# Antibody Fv design against a Zeaxanthinibacter NIL domain-containing protein

The binder covers a surface of the Zeaxanthinibacter NIL domain-containing protein made up of a helix, a neighboring strand and the stretch that follows that strand. Acidic and basic side chains lie among hydrophobic ones across this face. All structures and outcomes here are in silico predictions, and no binding has been measured.

Target sequence: MKVLAHVKDFSSISDKMKIQRNLSKIMNVRILDSDLHTQALTILCGNEFALEQAIRELDRIGLPATFQVLNGQKRSSERSPQPVI

Starting Fv: VH: EVQLQESGPSLVKPSQTLSLTCSVTGDSITRDYWSWIRKFPGNKLEYMGYISNSGNTYYHPSLKSRISITRDTSKNQHYLQLSSVTTEDTATYYCANLSGDYWGEGTLVTVSA VL: DIVLTQSPATLSVTPGDSVSLSCRASQSVAQLLHWYQQKSHESPRLLIKYASTSESGIPSRFSGSGSGTDFTLSINSVETEDFGMYFCQQSFSQSYTFGGGTKLEIK

HC and LC mark residues of the binder's heavy and light chains, numbered sequentially along each chain rather than by an antibody scheme. Each variant is made from the baseline, the best design so far, and compared with it.

In the starting model, LC L32, S91, F92 and Y96 and HC Y33 meet the target helix. LC Q31 and Y50 reach the strand, while LC K49 and E55 form salt bridges with target E48 and K74, respectively.

1. HC Y50V with LC S93R scores far below the baseline. HC Y50 in CDR-H2 only grazes target F49, and LC S93 in CDR-L3 only grazes target R56. The variant cannot be placed reliably on the target, so its contacts are unknown. An arginine beside R56 may be repelled, and valine removes an aromatic ring near F49, but the two effects cannot be separated.

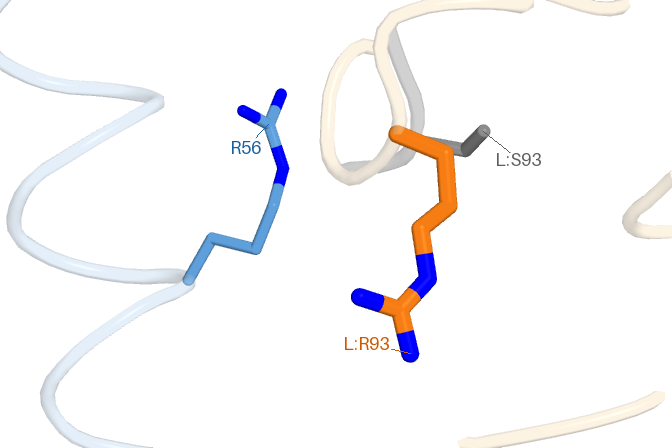
LC S93R near target R56, overlaid on the baseline pose, with the old side chain gray, the new one orange and target residues blue. Dashes in these pictures mark polar contacts in a single prediction; a bond that most other predictions lack is treated as absent in the text.

2. HC R31S with LC T53Q scores above the baseline, and both edits are carried forward. HC R31 in CDR-H1 brushes target S77, E78 and R79, whereas the serine holds no steady contact. In CDR-L2, LC T53 makes no lasting contact, but the longer glutamine reaches target V69 on the strand. That added packing is a plausible source of the gain, although removing the arginine could also contribute.

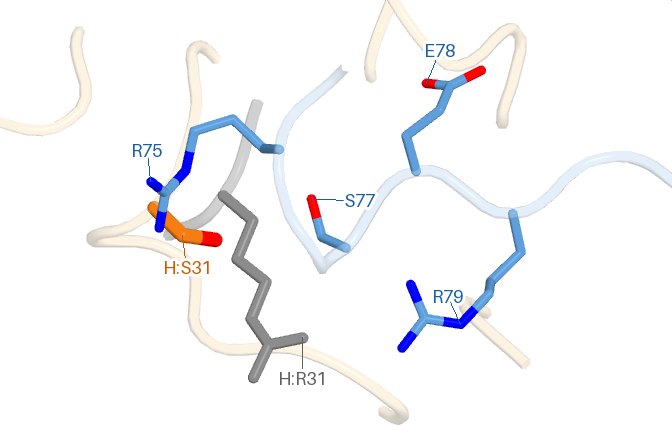
HC R31S with target R75, S77, E78 and R79.

3. Pairing HC S99D with LC Q53F gives a variant that scores far below the baseline. HC S99 in CDR-H3 rests against target E48, and LC Q53 against target V69. No dependable pose emerges after the edits. Aspartate would put a negative charge next to E48, and a rigid phenyl ring may fit poorly where the flexible glutamine lies. Either could be responsible.

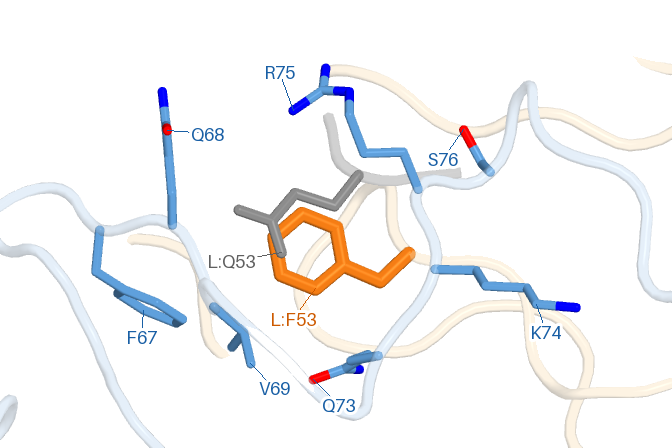
LC Q53F with target F67, Q68, V69 and Q73 through S76.

4. HC S99L scores above the baseline and is kept. The leucine packs against target E48, as the serine does, and the binder shifts its pose. Glutamate has a short hydrocarbon stem beneath its charged tip, and leucine probably covers this better than serine can, though the shift may matter as well.

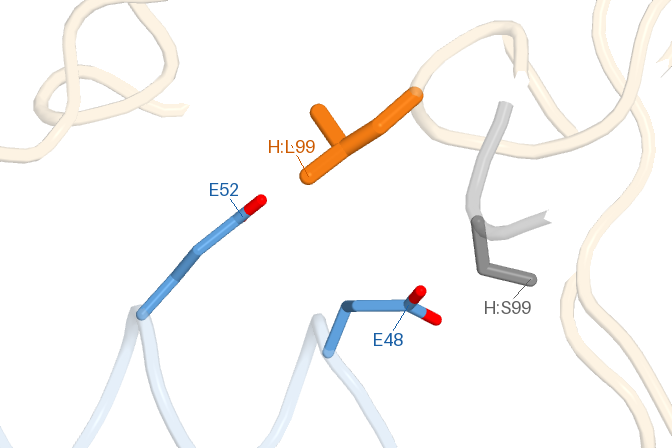
HC S99L with target E48 and E52, the earlier binder overlaid on the new pose.

5. With LC Y50E, the design scores far below the baseline. This CDR-L2 tyrosine lies across target L51, F67 and V69, a hydrophobic patch joining helix and strand. With glutamate there, the model finds no convincing placement. The edit likely gives up broad ring packing and brings a charge into a nonpolar site, close to the acidic target E48.

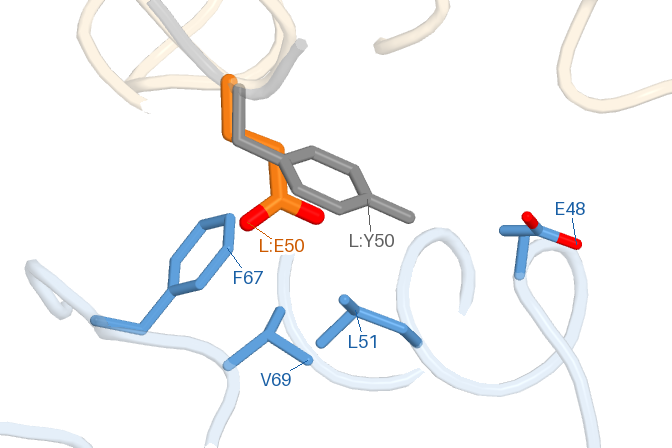
LC Y50E overlaid on the baseline pose, with target E48, L51, F67 and V69.

6. LC S93I scores far below the baseline. Serine and isoleucine both make only glancing contact with target R56, but the pose moves and several other contacts disappear: HC Y50 leaves target F49, LC Y96 stops packing against target E52, and LC K49 loses its salt bridge to target E48. Together with variant 1, this suggests that a bulky residue here disturbs how CDR-L3 sits.

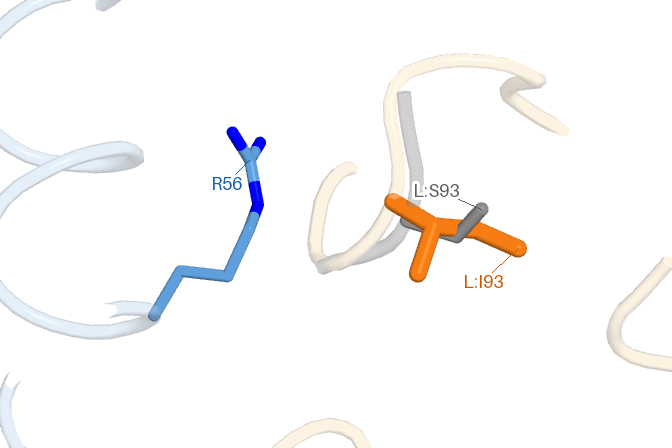
LC S93I beside target R56.

7. The single edit HC D101N scores below the baseline. The CDR-H3 aspartate sits near the like charge of target E48, and the neutral asparagine has no steady target contact. Any relief from repulsion is evidently not enough. The salt bridge between LC K49 and target E48 also goes, so the aspartate may help organize the charged groups around it.

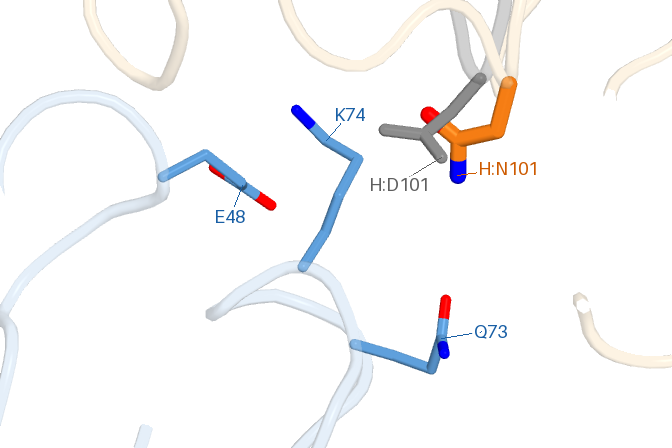
HC D101N with target E48, Q73 and K74.

8. LC F92I scores far below the baseline. The CDR-L3 phenylalanine packs against target R56 and D59, and its backbone hydrogen-bonds to R56. The isoleucine variant has no reliable pose. Hydrophobicity alone seems insufficient: a flat ring can lie along an arginine, while a branched side chain offers a different shape and may disturb the backbone bond.

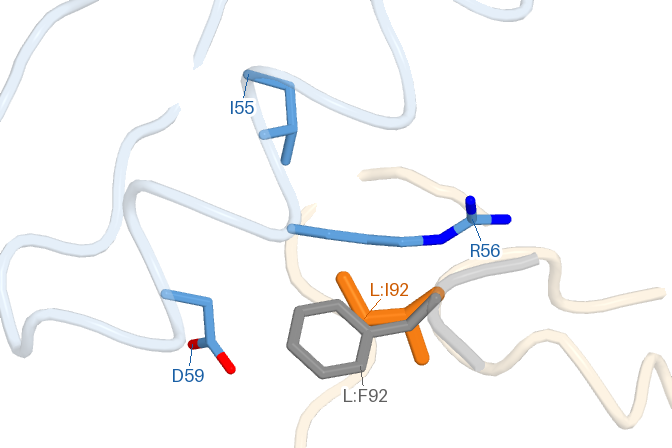
LC F92I with target I55, R56 and D59.

9. Together, HC Y33M and HC Y50T score below the baseline. Both tyrosines, in CDR-H1 and CDR-H2, pack against target F49 at this stage. Methionine preserves its contact, but the short threonine does not. Thinner aromatic cover around F49 probably costs something, although neither edit is tested alone.

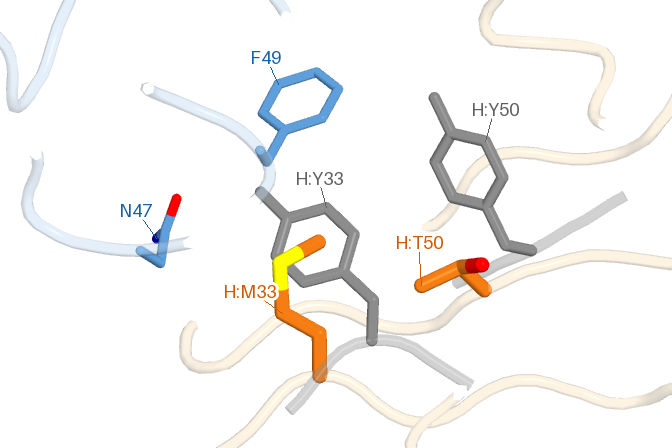
HC Y33M and HC Y50T with target N47 and F49.

10. The variant carrying LC L32T and LC Y96N scores far below the baseline. LC L32 in CDR-L1 touches target E52, I55 and F67, while LC Y96 in CDR-L3 both packs against and hydrogen-bonds to E52. The modelled complex becomes too uncertain to read. Both replacements are smaller and more polar, and may leave the middle of the helix poorly covered.

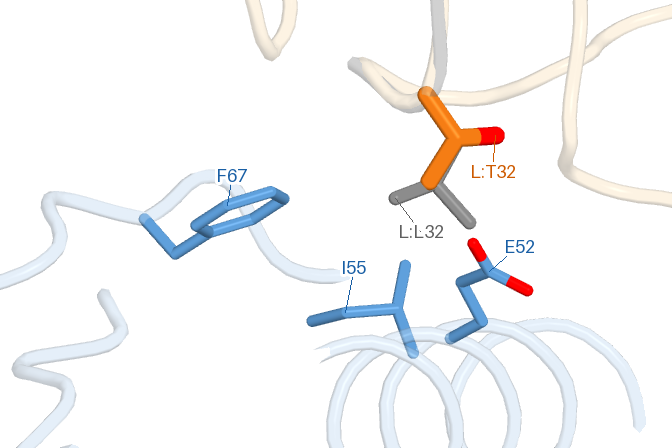
LC L32T overlaid on the baseline pose, with target E52, I55 and F67.

11. HC L98Y combined with LC Y50D scores far below the baseline. Before the edits, HC L98 in CDR-H3 packs against target F49, and LC Y50 covers target L51, F67 and V69. Afterwards there is no trustworthy pose. Aspartate probably suits that hydrophobic patch no better than glutamate does in variant 5, so the result says little about tyrosine at HC 98.

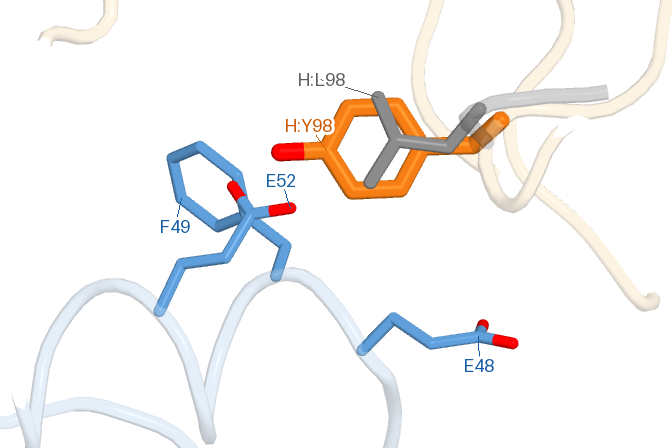
HC L98Y overlaid on the baseline pose, with target E48, F49 and E52.

12. LC S91N scores far below the baseline. Like the serine, the asparagine in CDR-L3 packs against target E52, hydrogen-bonds to it and makes a backbone hydrogen bond to target R56. The contacts are the same in kind and do not explain the drop.

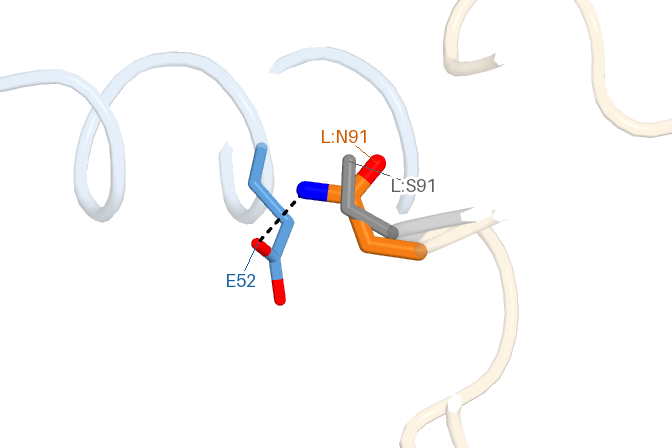
LC S91N beside target E52.

13. LC S52T with LC S91H scores above the baseline, and the pair is carried forward. LC 52 in CDR-L2 has no steady target contact as either residue, and the histidine keeps the serine's interactions with target E52 and R56. The differences appear nearby. LC Y50 now packs against and hydrogen-bonds to target E48, and LC Q53 gains target Q68. Meanwhile, target E48 loses both its salt bridge to LC K49 and its closeness to the like-charged HC D101. This rearrangement may explain the gain, but it cannot be assigned to one edit.

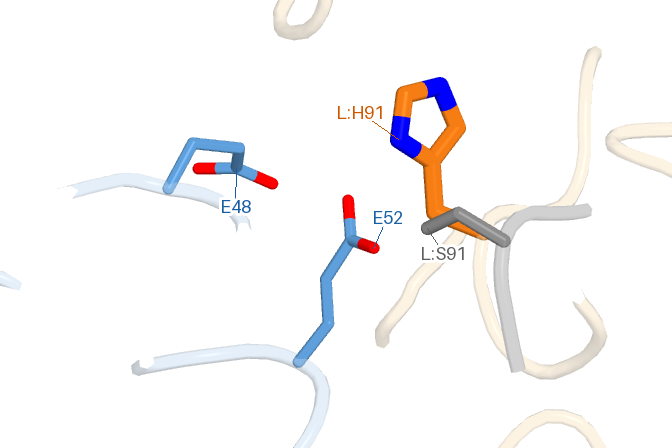
LC S91H with target E48 and E52.

14. With HC L98G and HC Y102F, both in CDR-H3, the design scores far below the baseline. Glycine gives up the leucine's packing against target E48 and F49. HC 102 stays peripheral, skimming target K74 and R75 as tyrosine and target R75 and S77 as phenylalanine. HC Y33 gains a hydrogen bond to target E52, but LC Y50 loses its bond to target E48 and LC Q94 leaves target F49. The missing leucine is the likelier cause, though it is not isolated.

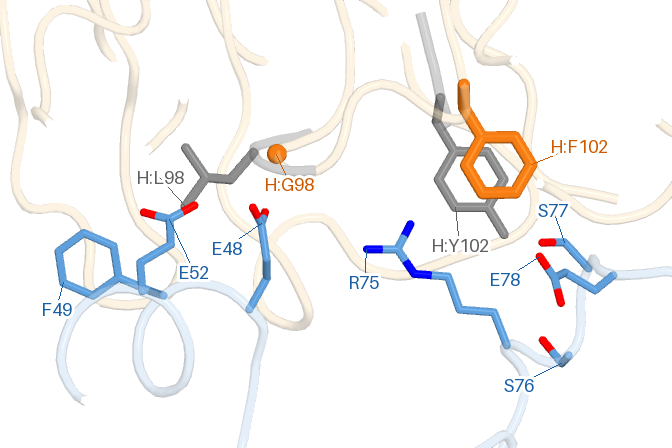
HC L98G and HC Y102F with target E48, F49, E52 and R75 through E78.

15. LC Y96H scores far below the baseline. Histidine retains the hydrogen bond to target E52 but loses the tyrosine's packing against it. Target E48 also loses its contacts with HC L98 and LC Y50, and ends up near the like charge of HC D32. The larger ring appears to help seat the helix in a way that a hydrogen bond alone cannot.

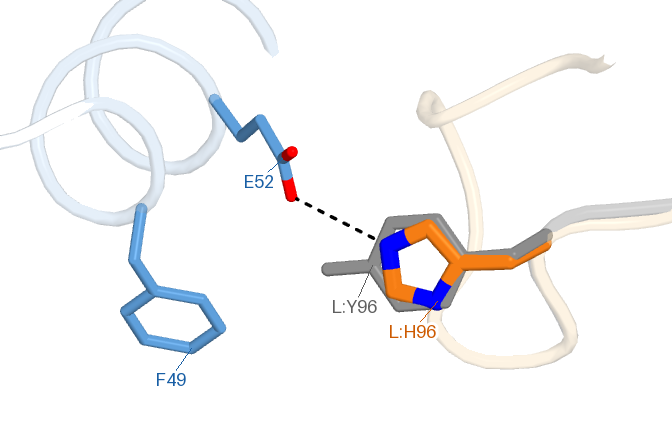
LC Y96H with target F49 and E52.

16. HC D32I scores below the baseline. The CDR-H1 aspartate packs against target R75 and forms a salt bridge with it, while isoleucine touches target N47 in a shifted pose. The backbone of HC L99 gains a hydrogen bond to target E48, but LC Y50 lets go of E48 and LC Q94 of target F49. The charge pair probably helps hold this edge of the interface in place.

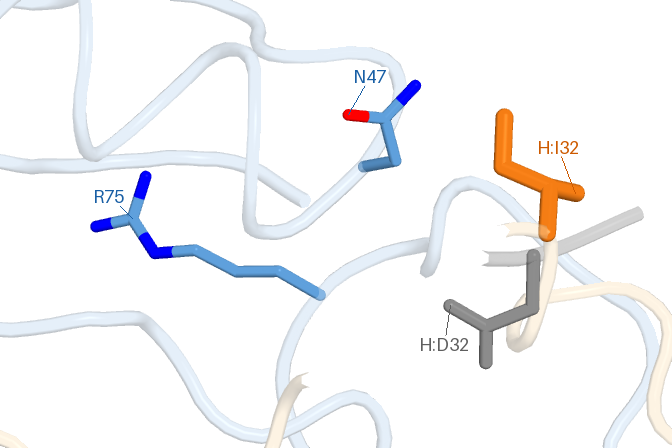
HC D32I with target N47 and R75.

17. HC S31G scores about level with the baseline, which keeps its serine. The serine just brushes target R75, and glycine makes no steady contact. So marginal a side chain apparently contributes little.

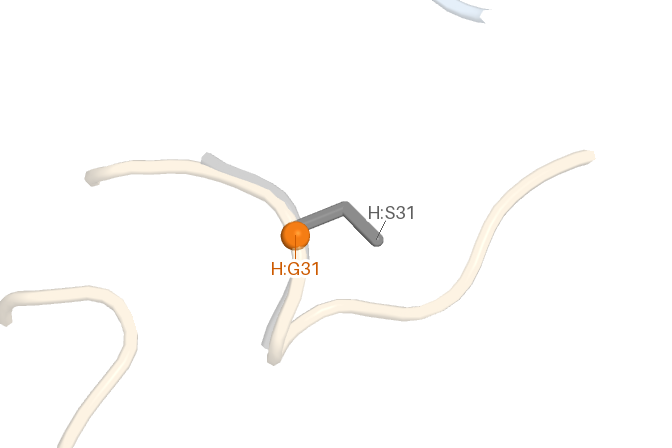
HC S31G, with no target residue close enough to be drawn.

18. LC L32T on its own scores far below the baseline. Leucine packs against target E52 and I55, whereas threonine reaches only I55. Elsewhere, HC L98 loses target E48, LC Q94 loses target F49, and the backbone of LC H91 no longer hydrogen-bonds to target R56. The leucine seems to support packing well beyond its own contacts, and its loss may account for much of the drop in variant 10.

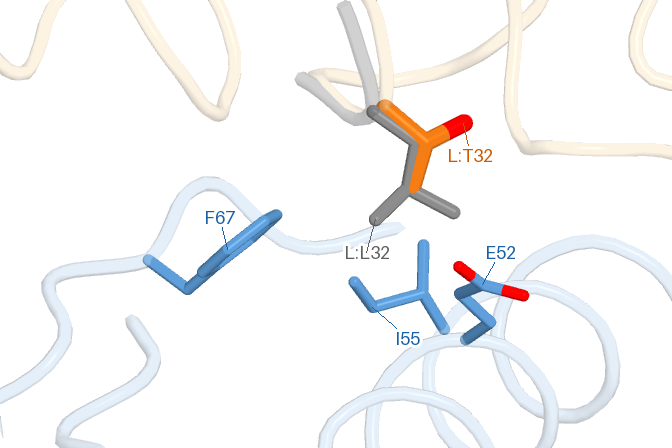
LC L32T with target E52, I55 and F67.

The best design is variant 13, which carries HC R31S and S99L and LC S52T, T53Q and S91H. It scores far above the starting Fv, and its predicted interface is confident.

Final Fv: VH: EVQLQESGPSLVKPSQTLSLTCSVTGDSITSDYWSWIRKFPGNKLEYMGYISNSGNTYYHPSLKSRISITRDTSKNQHYLQLSSVTTEDTATYYCANLLGDYWGEGTLVTVSA VL: DIVLTQSPATLSVTPGDSVSLSCRASQSVAQLLHWYQQKSHESPRLLIKYATQSESGIPSRFSGSGSGTDFTLSINSVETEDFGMYFCQQHFSQSYTFGGGTKLEIK

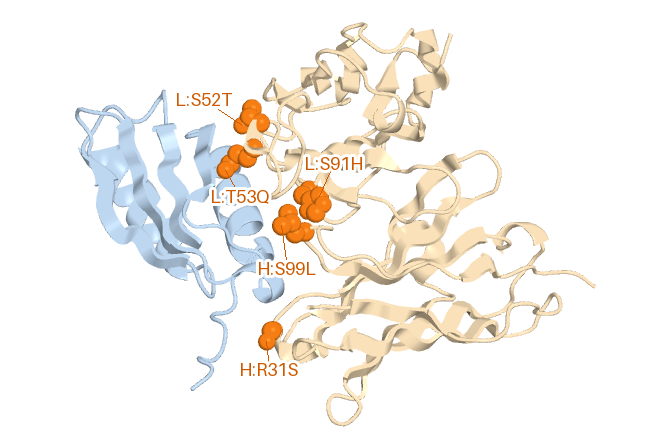
The final complex, with the target pale blue, the binder pale orange and side chains that differ from the start as orange spheres.

## What the target wants from a binder

The predictions favor close packing along the target helix, even over its charged residues. Target E52 is held by the leucine at LC 32 and by LC H91 and Y96, which both pack and hydrogen-bond. Target R56 and D59 favor the aromatic ring of LC F92. Target E48 and F49 are covered by the CDR-H3 leucines, HC L98 touching both and HC L99 touching E48, with HC Y33 and LC Q94 also against F49.

Between helix and strand, the favored residue is tyrosine at LC 50, which spans target L51, F67 and V69 and hydrogen-bonds to target E48. Glutamines suit the strand itself, where LC Q31 and Q53 add packing and bond to the backbone of target F67 and V69, respectively. The basic edge favors acidic partners: HC D27 and D32 for target R75, and HC D101 and LC E55 for target K74.

The predictions argue against acids at LC 50, bulk at LC 93, asparagine at LC 91, smaller replacements for LC L32, F92 and Y96, and removing the charge from HC D32 or D101. An acid at HC 99 and glycine at HC 98 are also suspect, though each is seen only alongside another edit. HC 31 accepts serine or glycine about equally.